Substitutions in a nanobody against a Streptomyces DUF4232 domain-containing protein

The target is a DUF4232 domain-containing protein from Streptomyces: MRFARLLTTAALSGAAVLATAAVPAQAAPQADRGPVRALCSTANADFTVRNVSRPINHQLITVTNTGSEPCNLLKAPLLGFDDDTYVGARAIEESAPQAVVTLKPGESGYAGLTLSAGDGSGENGRYVRTAHVFLDSGDGSEGGPDSVRLPKGTWIDDSAAVTYWQSNAADALVW

The starting nanobody, numbered sequentially along the chain: DVQLQASGGGSVQAGGSLRLSCVASQNVDSLVSVGWYRQVPGSQRERVALIVGSKIYYAGSVEGRFTISRDNAKNSIYLQMNNLKPEDSAVYYCRATDYPSYWGQGTQVTVSS

The predicted pose of the binder on its target:
């Protein structure tokens, strides 16, 4: 899909029409890019995780596009914890957003992490200090995680779950 | 804080090899992750190779040609680059993560046709 839109003012004889040339909002797209935007990559993303007061047993994962081009976030983050770079929280499929989450440079996306189920069904709980965050690439070729410090005292068990990426924090925290 | 000093860059013809070194000011075995990144002026920084625990990850464009390693006794991280191509030309940076992340100064690699 060609995304560059240039408006050229054409003035007829005896009249002047001013037009603003529309520049692309993103860095100069390549000619063969087609309609699909680039996917966000952990190489050009910054992650933070913080506690939230509501809901309890939740943390908010924030990803910020530190690159120079807009990028799409797919599905949910894949998470490993501490020495276990294995996926340690299932995706909450029902949290899939209505539209693709696109981050312009400097914009942020959000995922809600439930550390343990409220019904007490979780087992094998432990304290963890670091999350390893993978971004879904749609084809299984990840390129690796980025690591982020967790809030002190984070306890997680095998009932942990994480939302799909959301465009705002409130939508990430309703699950 | 961790200080990182990268070296080993230079000019080489396509098909050649280079070995980058990055010396840390403290034990690299205590770090959450270590890796190499590269950047061409005007482009986004690209991650080339990463070690997290026992796992190693490579960018698809360098897999099979580059090898990341670390030597805990020398507090060093290495990138062996074989079969270099002109598109590998960039400034290469080492990075270490123990939140926050620490970056080396960078070393230039230039691969001529």
């Amino acid at each position: 899909m060609r995304f560059a839109r240039l408006l050229t003012t054409a003035a007829l004889s005896g009249a002047a029409v001013l037009a603003t040339a529309a520049v692309p909002a993103q860095a100069a797209p390549q000619a063969d890019r087609g309609p699909v935007r680039a996917l966000c990559s952990t190489a050009n993303a910054d992650f933070t995780v913080r506690n939230v007061s509501r809901p309890i047993n939740h943390q908010l994962i924030t990803v910020t596009n530190t690159g120079s081009e807009p990028c799409n976030l797919l599905k949910a983050p894949l998470l490993g914890f501490d020495d276990d770079t294995y996926v340690g929280a299932r995706a909450i499929e029902e949290s899939a957003p209505q539209a693709v989450v696109t981050l312009k440079p400097g914009e942020s996306g959000y995922a809600g992490l439930t550390l343990s189920a409220g019904d007490g069904s979780g087992e094998n709980g432990r304290y963890v200090r670091t999350a390893h965050v993978f971004l879904d690439s749609g084809d299984g070729s990840e390129g690796g995680p980025d690591s982020v410090r967790l809030p002190k005292g984070t306890w997680i068990d095998d009932s942990a779950a994480v939302t799909y990426w959301q465009s705002n924090a409130a939508d990430a925290l309703v699950w | 804080d961790v200080q990182l000093q990268a070296s080993g860059g230079g000019s080489v013809q396509a098909g050649g090899s280079l070995r980058l070194s990055c010396v840390a000011s403290q034990n690299v075995d205590s770090l959450v992750s270590v890796g190499w990144y590269r950047q061409v002026p005007g482009s986004q920084r690209e991650r080339v190779a990463l070690i997290v625990g026992s796992k190693i990850y490579y960018a698809g464009s360098v897999e099979g040609r580059f090898t990341i390693s670390r030597d805990n006794a020398k507090n060093s991280i290495y990138l062996q680059m074989n079969n270099l191509k002109p598109e590998d030309s960039a400034v290469y940076y080492c990075r270490a993560t123990d939140y926050p992340s620490y970056w080396g100064q960078g070393t230039q690699v230039t691969v001529s046709s």

All structures and outcomes here come from prediction, and no affinity has been measured.

1. The first trial applies p.Leu50Val/p.Tyr99Trp to the starting nanobody. Leu50, in CDR2, rests on target Pro145, and Tyr99, in CDR3, lies against target Arg149. The variant scores below the parent sequence. Trp99 spreads across target Thr130 and Ser147 to Arg149, but Val50 only grazes the target, and binder Gln44 loses its hydrogen bonds to the backbone of target Ser68 and Glu69. These losses may outweigh the broader aromatic contact.

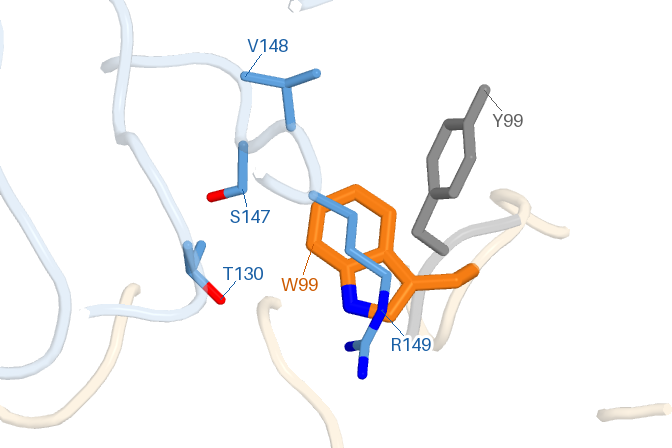
The p.Tyr99Trp site with target Thr130, Ser147, Val148 and Arg149; in close-ups, old side chains are gray, new ones orange and target residues blue. These views use one predicted model apiece and draw its polar contacts as dashes; the text follows the consensus of the predictions, so the two can differ.

2. In p.Leu50Met/p.Tyr57His, both substitutions fall in CDR2. Leu50 touches target Pro145, while Tyr57 covers target Phe134 and the Gly143–Pro145 loop. The pair is predicted to destabilize the complex greatly, and no reliable binding arrangement emerges. A smaller, more polar ring may cover this loop poorly, although the methionine could also be responsible.

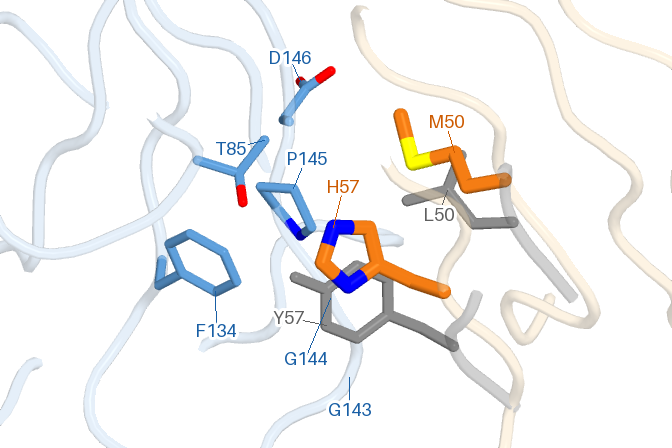
The p.Leu50Met/p.Tyr57His sites with target Thr85, Phe134 and Gly143 to Asp146.

3. The same two residues, which share target Pro145, change in p.Leu50Phe/p.Tyr57Arg. This variant scores far below the parent sequence and cannot be placed on the target with confidence. Phenylalanine may crowd the loop, and a flexible, charged arginine may be a poor replacement for a ring lying over glycine and proline.

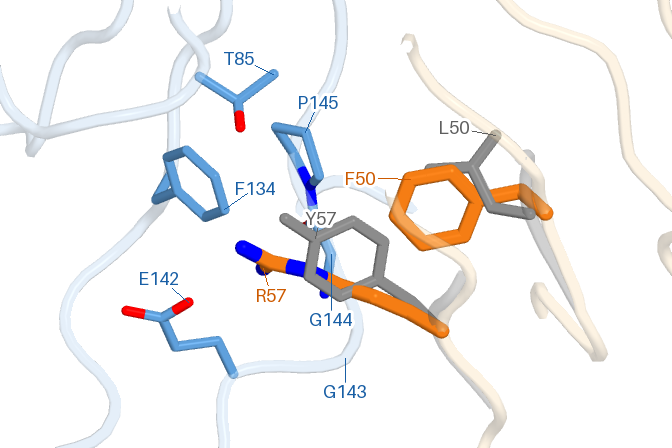
The p.Leu50Phe/p.Tyr57Arg variant laid onto the parent pose, with target Thr85, Phe134 and Glu142 to Pro145.

4. The trial p.Thr97Ser/p.Tyr99Trp alters CDR3, where Thr97 brushes target Ser147 and Tyr99 meets target Arg149. Predicted binding is much worse, and the docking becomes uncertain. Because Trp99 still allows a defined complex in trial 1, the loss of threonine's methyl group may contribute, perhaps by loosening the loop.

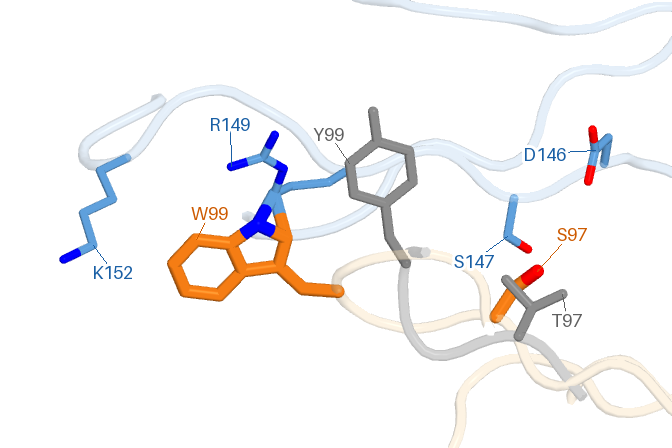
The p.Thr97Ser/p.Tyr99Trp sites with target Asp146, Ser147, Arg149 and Lys152.

5. Next, p.Val32Ile/p.Leu50Phe enlarges two hydrophobic residues. Val32, in CDR1, lightly touches target Thr130, His132 and Ser147, and Leu50 sits on target Pro145. The result scores far below the parent sequence, without a dependable model of the complex. Phe50 accompanies a large decline for the second time, suggesting limited room there, but Ile32 may share the blame.

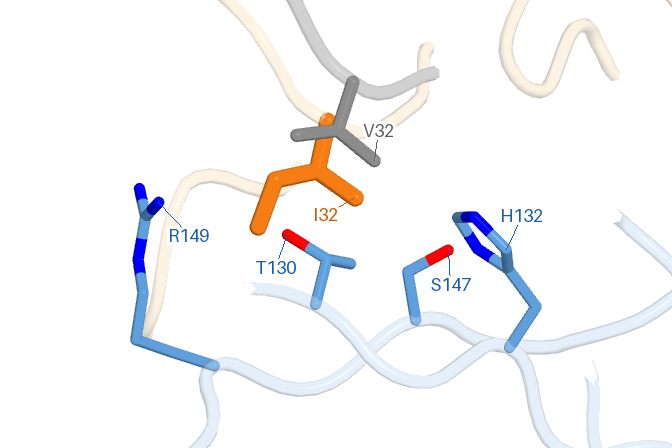
The p.Val32Ile site with target Thr130, His132, Ser147 and Arg149.

6. With p.Val52Thr/p.Ile56Leu, CDR2 changes at Val52, which lies against target His132 and Pro145, and at Ile56, which makes no consistent contact. The variant is predicted to bind much better and becomes the parent sequence. Thr52 hydrogen-bonds to target His132 and Ser147, while Leu56 stays off the target. The pose shifts: binder Val32 settles against target Ser147 and Val148, and the backbone of binder Ser30 bonds to target Arg149. A hydroxyl on a valine-sized side chain plausibly suits these polar neighbours, though neither substitution is tested alone.

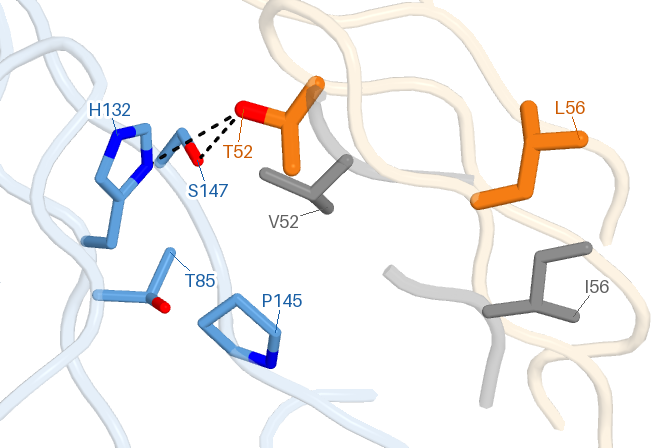
The p.Val52Thr/p.Ile56Leu sites with target Thr85, His132, Pro145 and Ser147.

7. The trial p.Ser54Lys/p.Pro100Thr replaces CDR2 Ser54, which skims target Asp83, and CDR3 Pro100, which has no regular partner. It scores far above the parent sequence, and both substitutions are carried forward. Lys54 makes no lasting contact, and Thr100 only brushes target Thr48. Binder Asp98, however, now lies against target Arg149 and forms a backbone-to-backbone hydrogen bond with it, while binder Leu50 eases away from target Pro145. Removing proline may free CDR3 to pair with the target strand, although a role for Lys54 cannot be excluded.

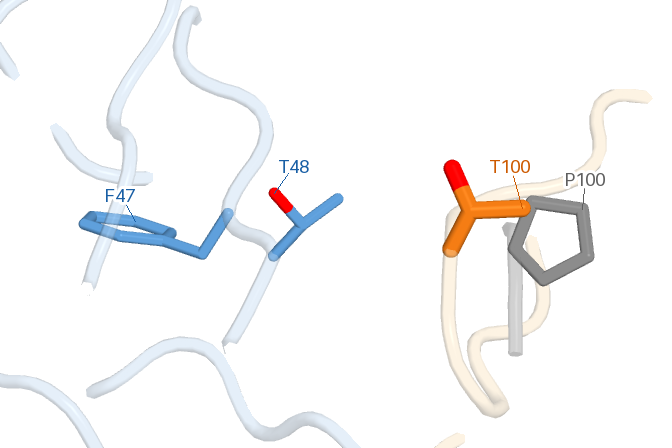
The p.Pro100Thr site with target Phe47 and Thr48.

8. Two amides enter with p.Ser33Asn/p.Thr52Gln. Ser33, in CDR1, is in slight contact with target Asp146 and Ser147, and Thr52 bonds to target His132 and Ser147. The substitutions are predicted to destabilize the complex. Gln52 keeps both bonding partners and Asn33 adds a hydrogen bond to target Asp146, but binder Arg47 loses packing against target Ala43 and Gly144, as does binder Tyr57 against target Pro145. The longer side chains may keep their bonds at the expense of the neighbouring fit.

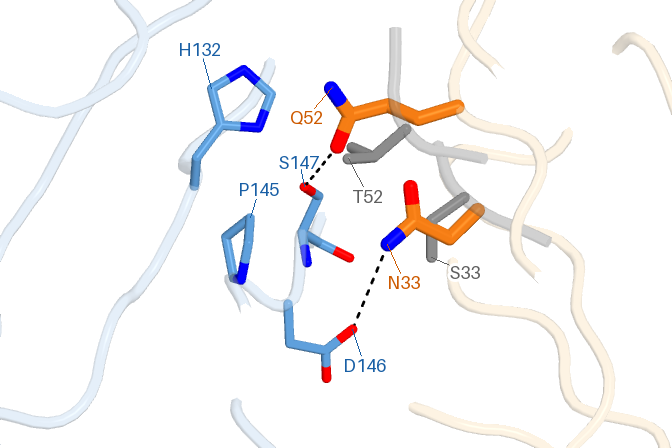
The p.Ser33Asn/p.Thr52Gln sites with target His132, Pro145, Asp146 and Ser147.

9. In p.Lys55Thr/p.Tyr57Leu, the outgoing CDR2 residues are Lys55, which grazes target Thr85, and Tyr57, which covers target Gly144 and Pro145. The variant scores below the parent sequence. Thr55 has no stable contact, Leu57 scarcely reaches the proline, and in the shifted pose binder Thr52 loses its bond to target His132. Leucine probably lacks the reach and flat face that tyrosine offers this loop.

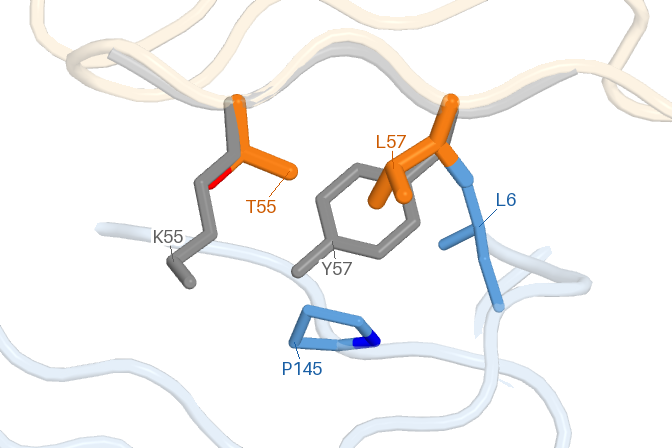
The p.Lys55Thr/p.Tyr57Leu sites with target Leu6 and Pro145, the old binder laid onto the new pose.

10. The trial p.Leu31Ile/p.Tyr99Leu changes CDR1 Leu31, at the fringe of target Arg149, and Tyr99, which lies along target Arg149 and Leu150. The pair is predicted to bind much worse. Ile31 drifts out of contact, and Leu99 keeps the arginine but not the leucine. An aromatic face may suit the flat guanidinium group of arginine, although the tryptophan variants suggest that aromaticity alone is not enough.

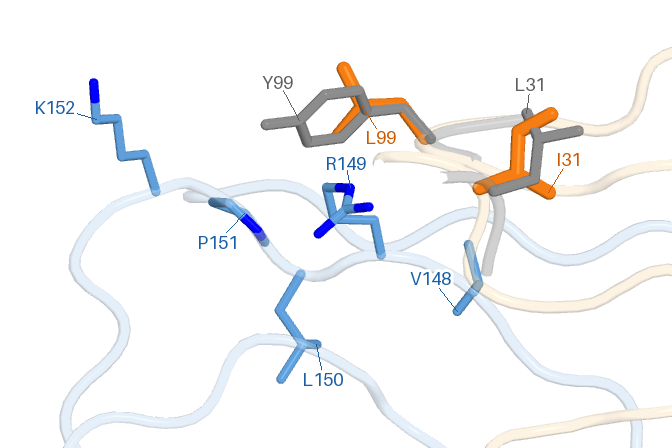
The p.Leu31Ile/p.Tyr99Leu sites with target Val148 to Lys152.

11. With p.Tyr57Phe/p.Arg95Pro, the binder changes at Tyr57, over target Gly144 and Pro145, and at CDR3 Arg95, which forms salt bridges with target Asp46 and Asp146. The variant scores far below the parent sequence, and its placement is unreliable. Phenylalanine retains the ring, so proline is the likelier cause: it removes the charge and restricts the backbone at the base of CDR3.

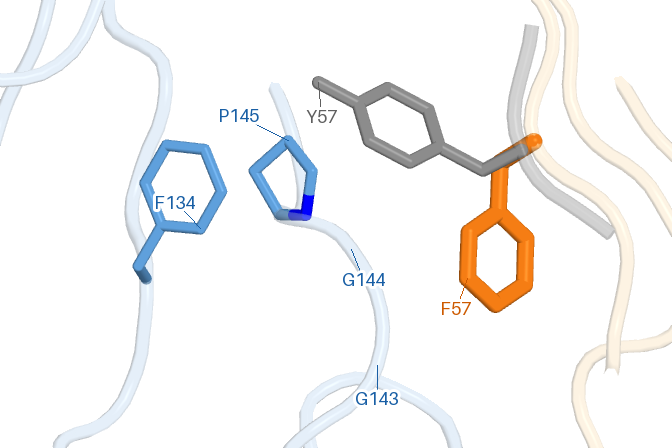
The p.Tyr57Phe site, with the variant laid onto the parent pose, near target Phe134, Gly143, Gly144 and Pro145.

12. The trial p.Thr52Ile/p.Arg95Lys replaces the threonine bonded to target His132 and Ser147 and the arginine bridging target Asp46 and Asp146. It scores about level with the parent sequence, which is retained. Lys95 preserves the salt bridges and bonds to the backbone of target Ala45, while Ile52 trades hydrogen bonds for packing against target Pro145 and Ser147. Positive charge thus seems to be what matters at 95. The Thr52 bonds appear replaceable in this pairing, though opposing effects could be cancelling.

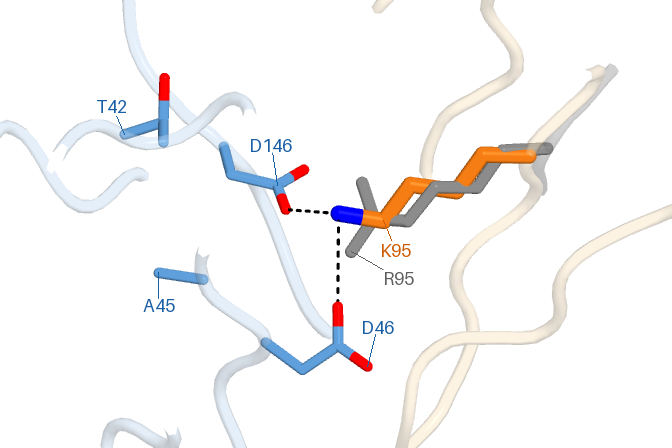
The p.Arg95Lys site with target Thr42, Ala45, Asp46 and Asp146.

13. In p.Val32Tyr/p.Arg95Ser, Val32 starts nestled against target Thr130, Ser147, Val148 and Arg149, and Arg95 pairs with the target aspartates. A large destabilization is predicted, with no trustworthy complex. Serine cannot balance the acidic side chains, and tyrosine may be too bulky for the valine's place; either could account for the result.

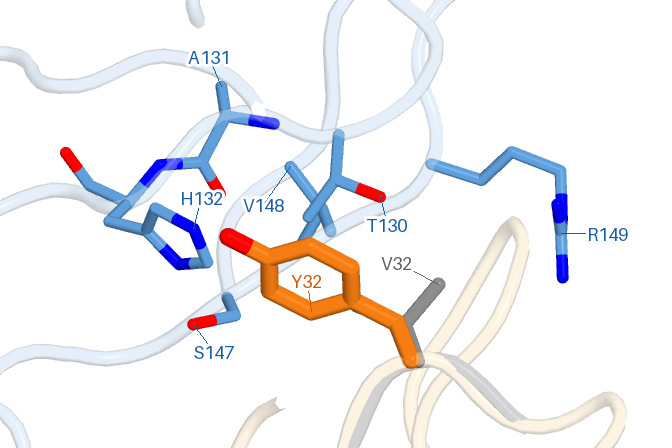
The p.Val32Tyr variant laid onto the parent pose, with target Thr130 to His132 and Ser147 to Arg149.

14. Two arginines enter with p.Leu50Arg/p.Asp98Arg. Leu50 now only skims target Pro145, whereas Asp98 holds target Arg149 through packing, a backbone hydrogen bond and a salt bridge. The variant scores far below the parent sequence and finds no convincing position on the target. Charge reversal at 98 probably turns attraction into repulsion, and Arg50 may add crowding.

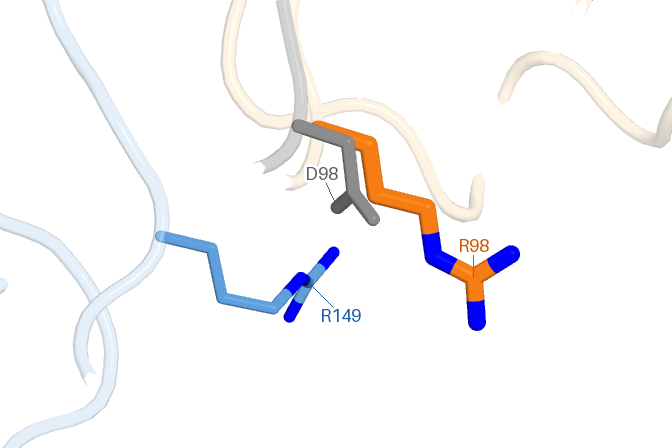
The p.Asp98Arg variant laid onto the parent pose, with target Arg149.

15. The trial p.Leu31Tyr/p.Val32Gln alters adjacent CDR1 residues: Leu31 brushes target Arg149, and Val32 meets target Thr130 and Ser147 to Arg149. Predicted binding is worse. Tyr31 finds no regular partner, while Gln32 keeps the valine's contacts and adds a hydrogen bond to target Thr130. Binder Gln44 loses its bond to target Ser68, but binder Arg95 gains bonds to the target backbone, so the contacts do not clearly explain the decline.

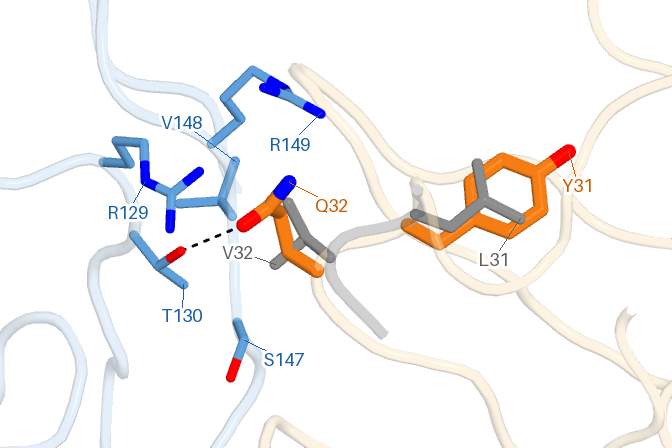
The p.Leu31Tyr/p.Val32Gln sites with target Arg129, Thr130, Ser147, Val148 and Arg149.

16. With p.Ser30Leu/p.Arg95Glu, the changes fall on CDR1 Ser30, whose backbone bonds to target Arg149, and on Arg95, the partner of target Asp46 and Asp146. The substitutions are predicted to destabilize the complex severely, leaving the binding mode unresolved. Leucine could in principle keep a backbone bond, so repulsion between Glu95 and the aspartates is the more likely cause.

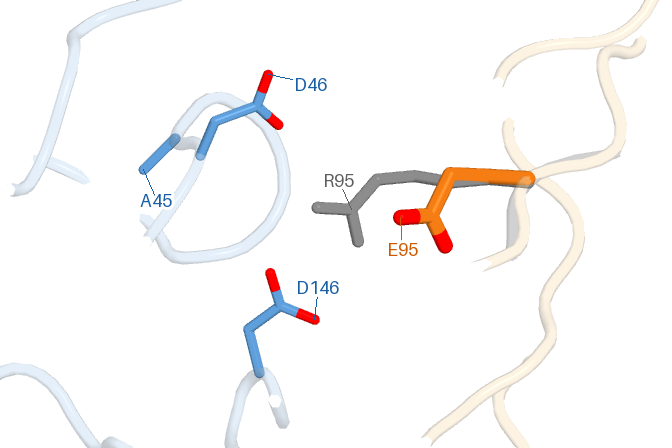
The p.Arg95Glu variant laid onto the parent pose, with target Ala45, Asp46 and Asp146.

17. The trial p.Thr52Tyr/p.Lys54Arg replaces Thr52, bonded to target His132 and Ser147, and Lys54, which has no persistent contact. The variant scores far below the parent sequence. Arg54 also stays clear of the target. Tyr52 keeps a bond to the histidine and spreads over target Pro145 to Ser147, but loses the serine bond. Since Ile52 is tolerated without that bond, excess bulk is the more plausible explanation.

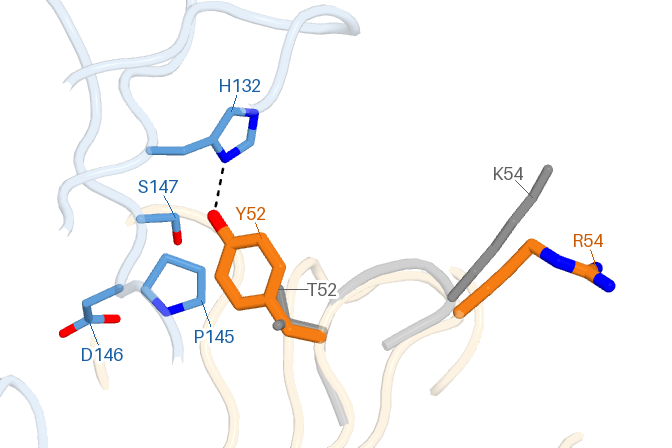
The p.Thr52Tyr/p.Lys54Arg sites with target His132, Pro145, Asp146 and Ser147, the old binder laid onto the new pose.

18. In p.Val32Leu/p.Thr97Asp, Val32 begins against target Thr130 and Ser147 to Arg149, and Thr97 hydrogen-bonds to the backbone of target Ser147. This variant is predicted to bind much worse. Leu32 retains the valine's partners, but Asp97 brings negative charge close to target Asp146. Binder Arg95 and Ser101 also lose their salt bridge and hydrogen bond, respectively, to target Asp46. The added carboxylate probably upsets this charged network.

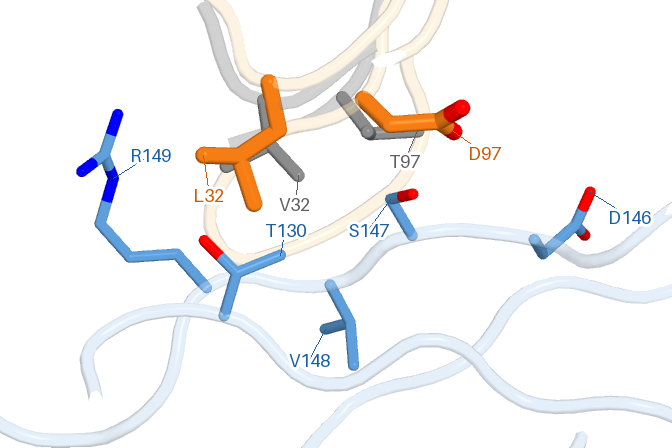
The p.Val32Leu/p.Thr97Asp sites with target Thr130 and Asp146 to Arg149.

The best design is the parent sequence established in trial 7, carrying p.Val52Thr/p.Ser54Lys/p.Ile56Leu/p.Pro100Thr. It scores far above the starting nanobody, and its interface is predicted with confidence.

Its sequence is: DVQLQASGGGSVQAGGSLRLSCVASQNVDSLVSVGWYRQVPGSQRERVALITGKKLYYAGSVEGRFTISRDNAKNSIYLQMNNLKPEDSAVYYCRATDYTSYWGQGTQVTVSS

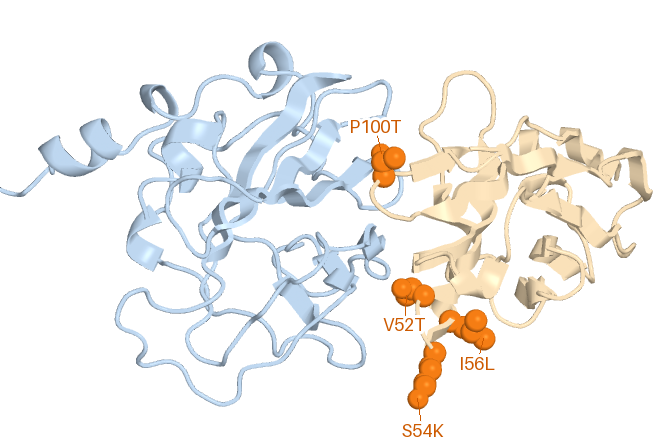
The final complex, with the target pale blue, the binder pale orange and side chains that differ from the start shown as orange spheres.

The predictions favor a binder that follows the target from Gly144 to Leu150 and complements its charges. Binder position 95 calls for arginine or lysine to bridge target Asp46 and Asp146. Target Arg149 is met by an acidic Asp98, an aromatic Tyr99 and the backbone of Ser30. Binder Thr97 bonds to the backbone of target Ser147, and threonine in place of proline at 100 may help CDR3 settle alongside.

Elsewhere on the binder, the favored choices are a compact valine at 32, threonine at 52 facing target His132 and Ser147 (with isoleucine a possible alternative), and tyrosine at 57 over the glycine–proline loop. The unvaried framework residues Tyr37, Gln44, Arg45 and Arg47 add packing and hydrogen bonds, chiefly to target Thr42 to Asn44, Thr66 to Glu69, Gly144 and Pro145.

Because every trial pairs two substitutions, preferences at single positions remain inferences. The predictions argue against losing the positive charge at 95, placing an acid at 97 or a base at 98, putting bulky side chains at 32, 50 or 52, and giving up the tyrosines at 57 and 99. An added hydrogen bond or a wider contact is not enough to improve predicted binding when the surrounding fit suffers.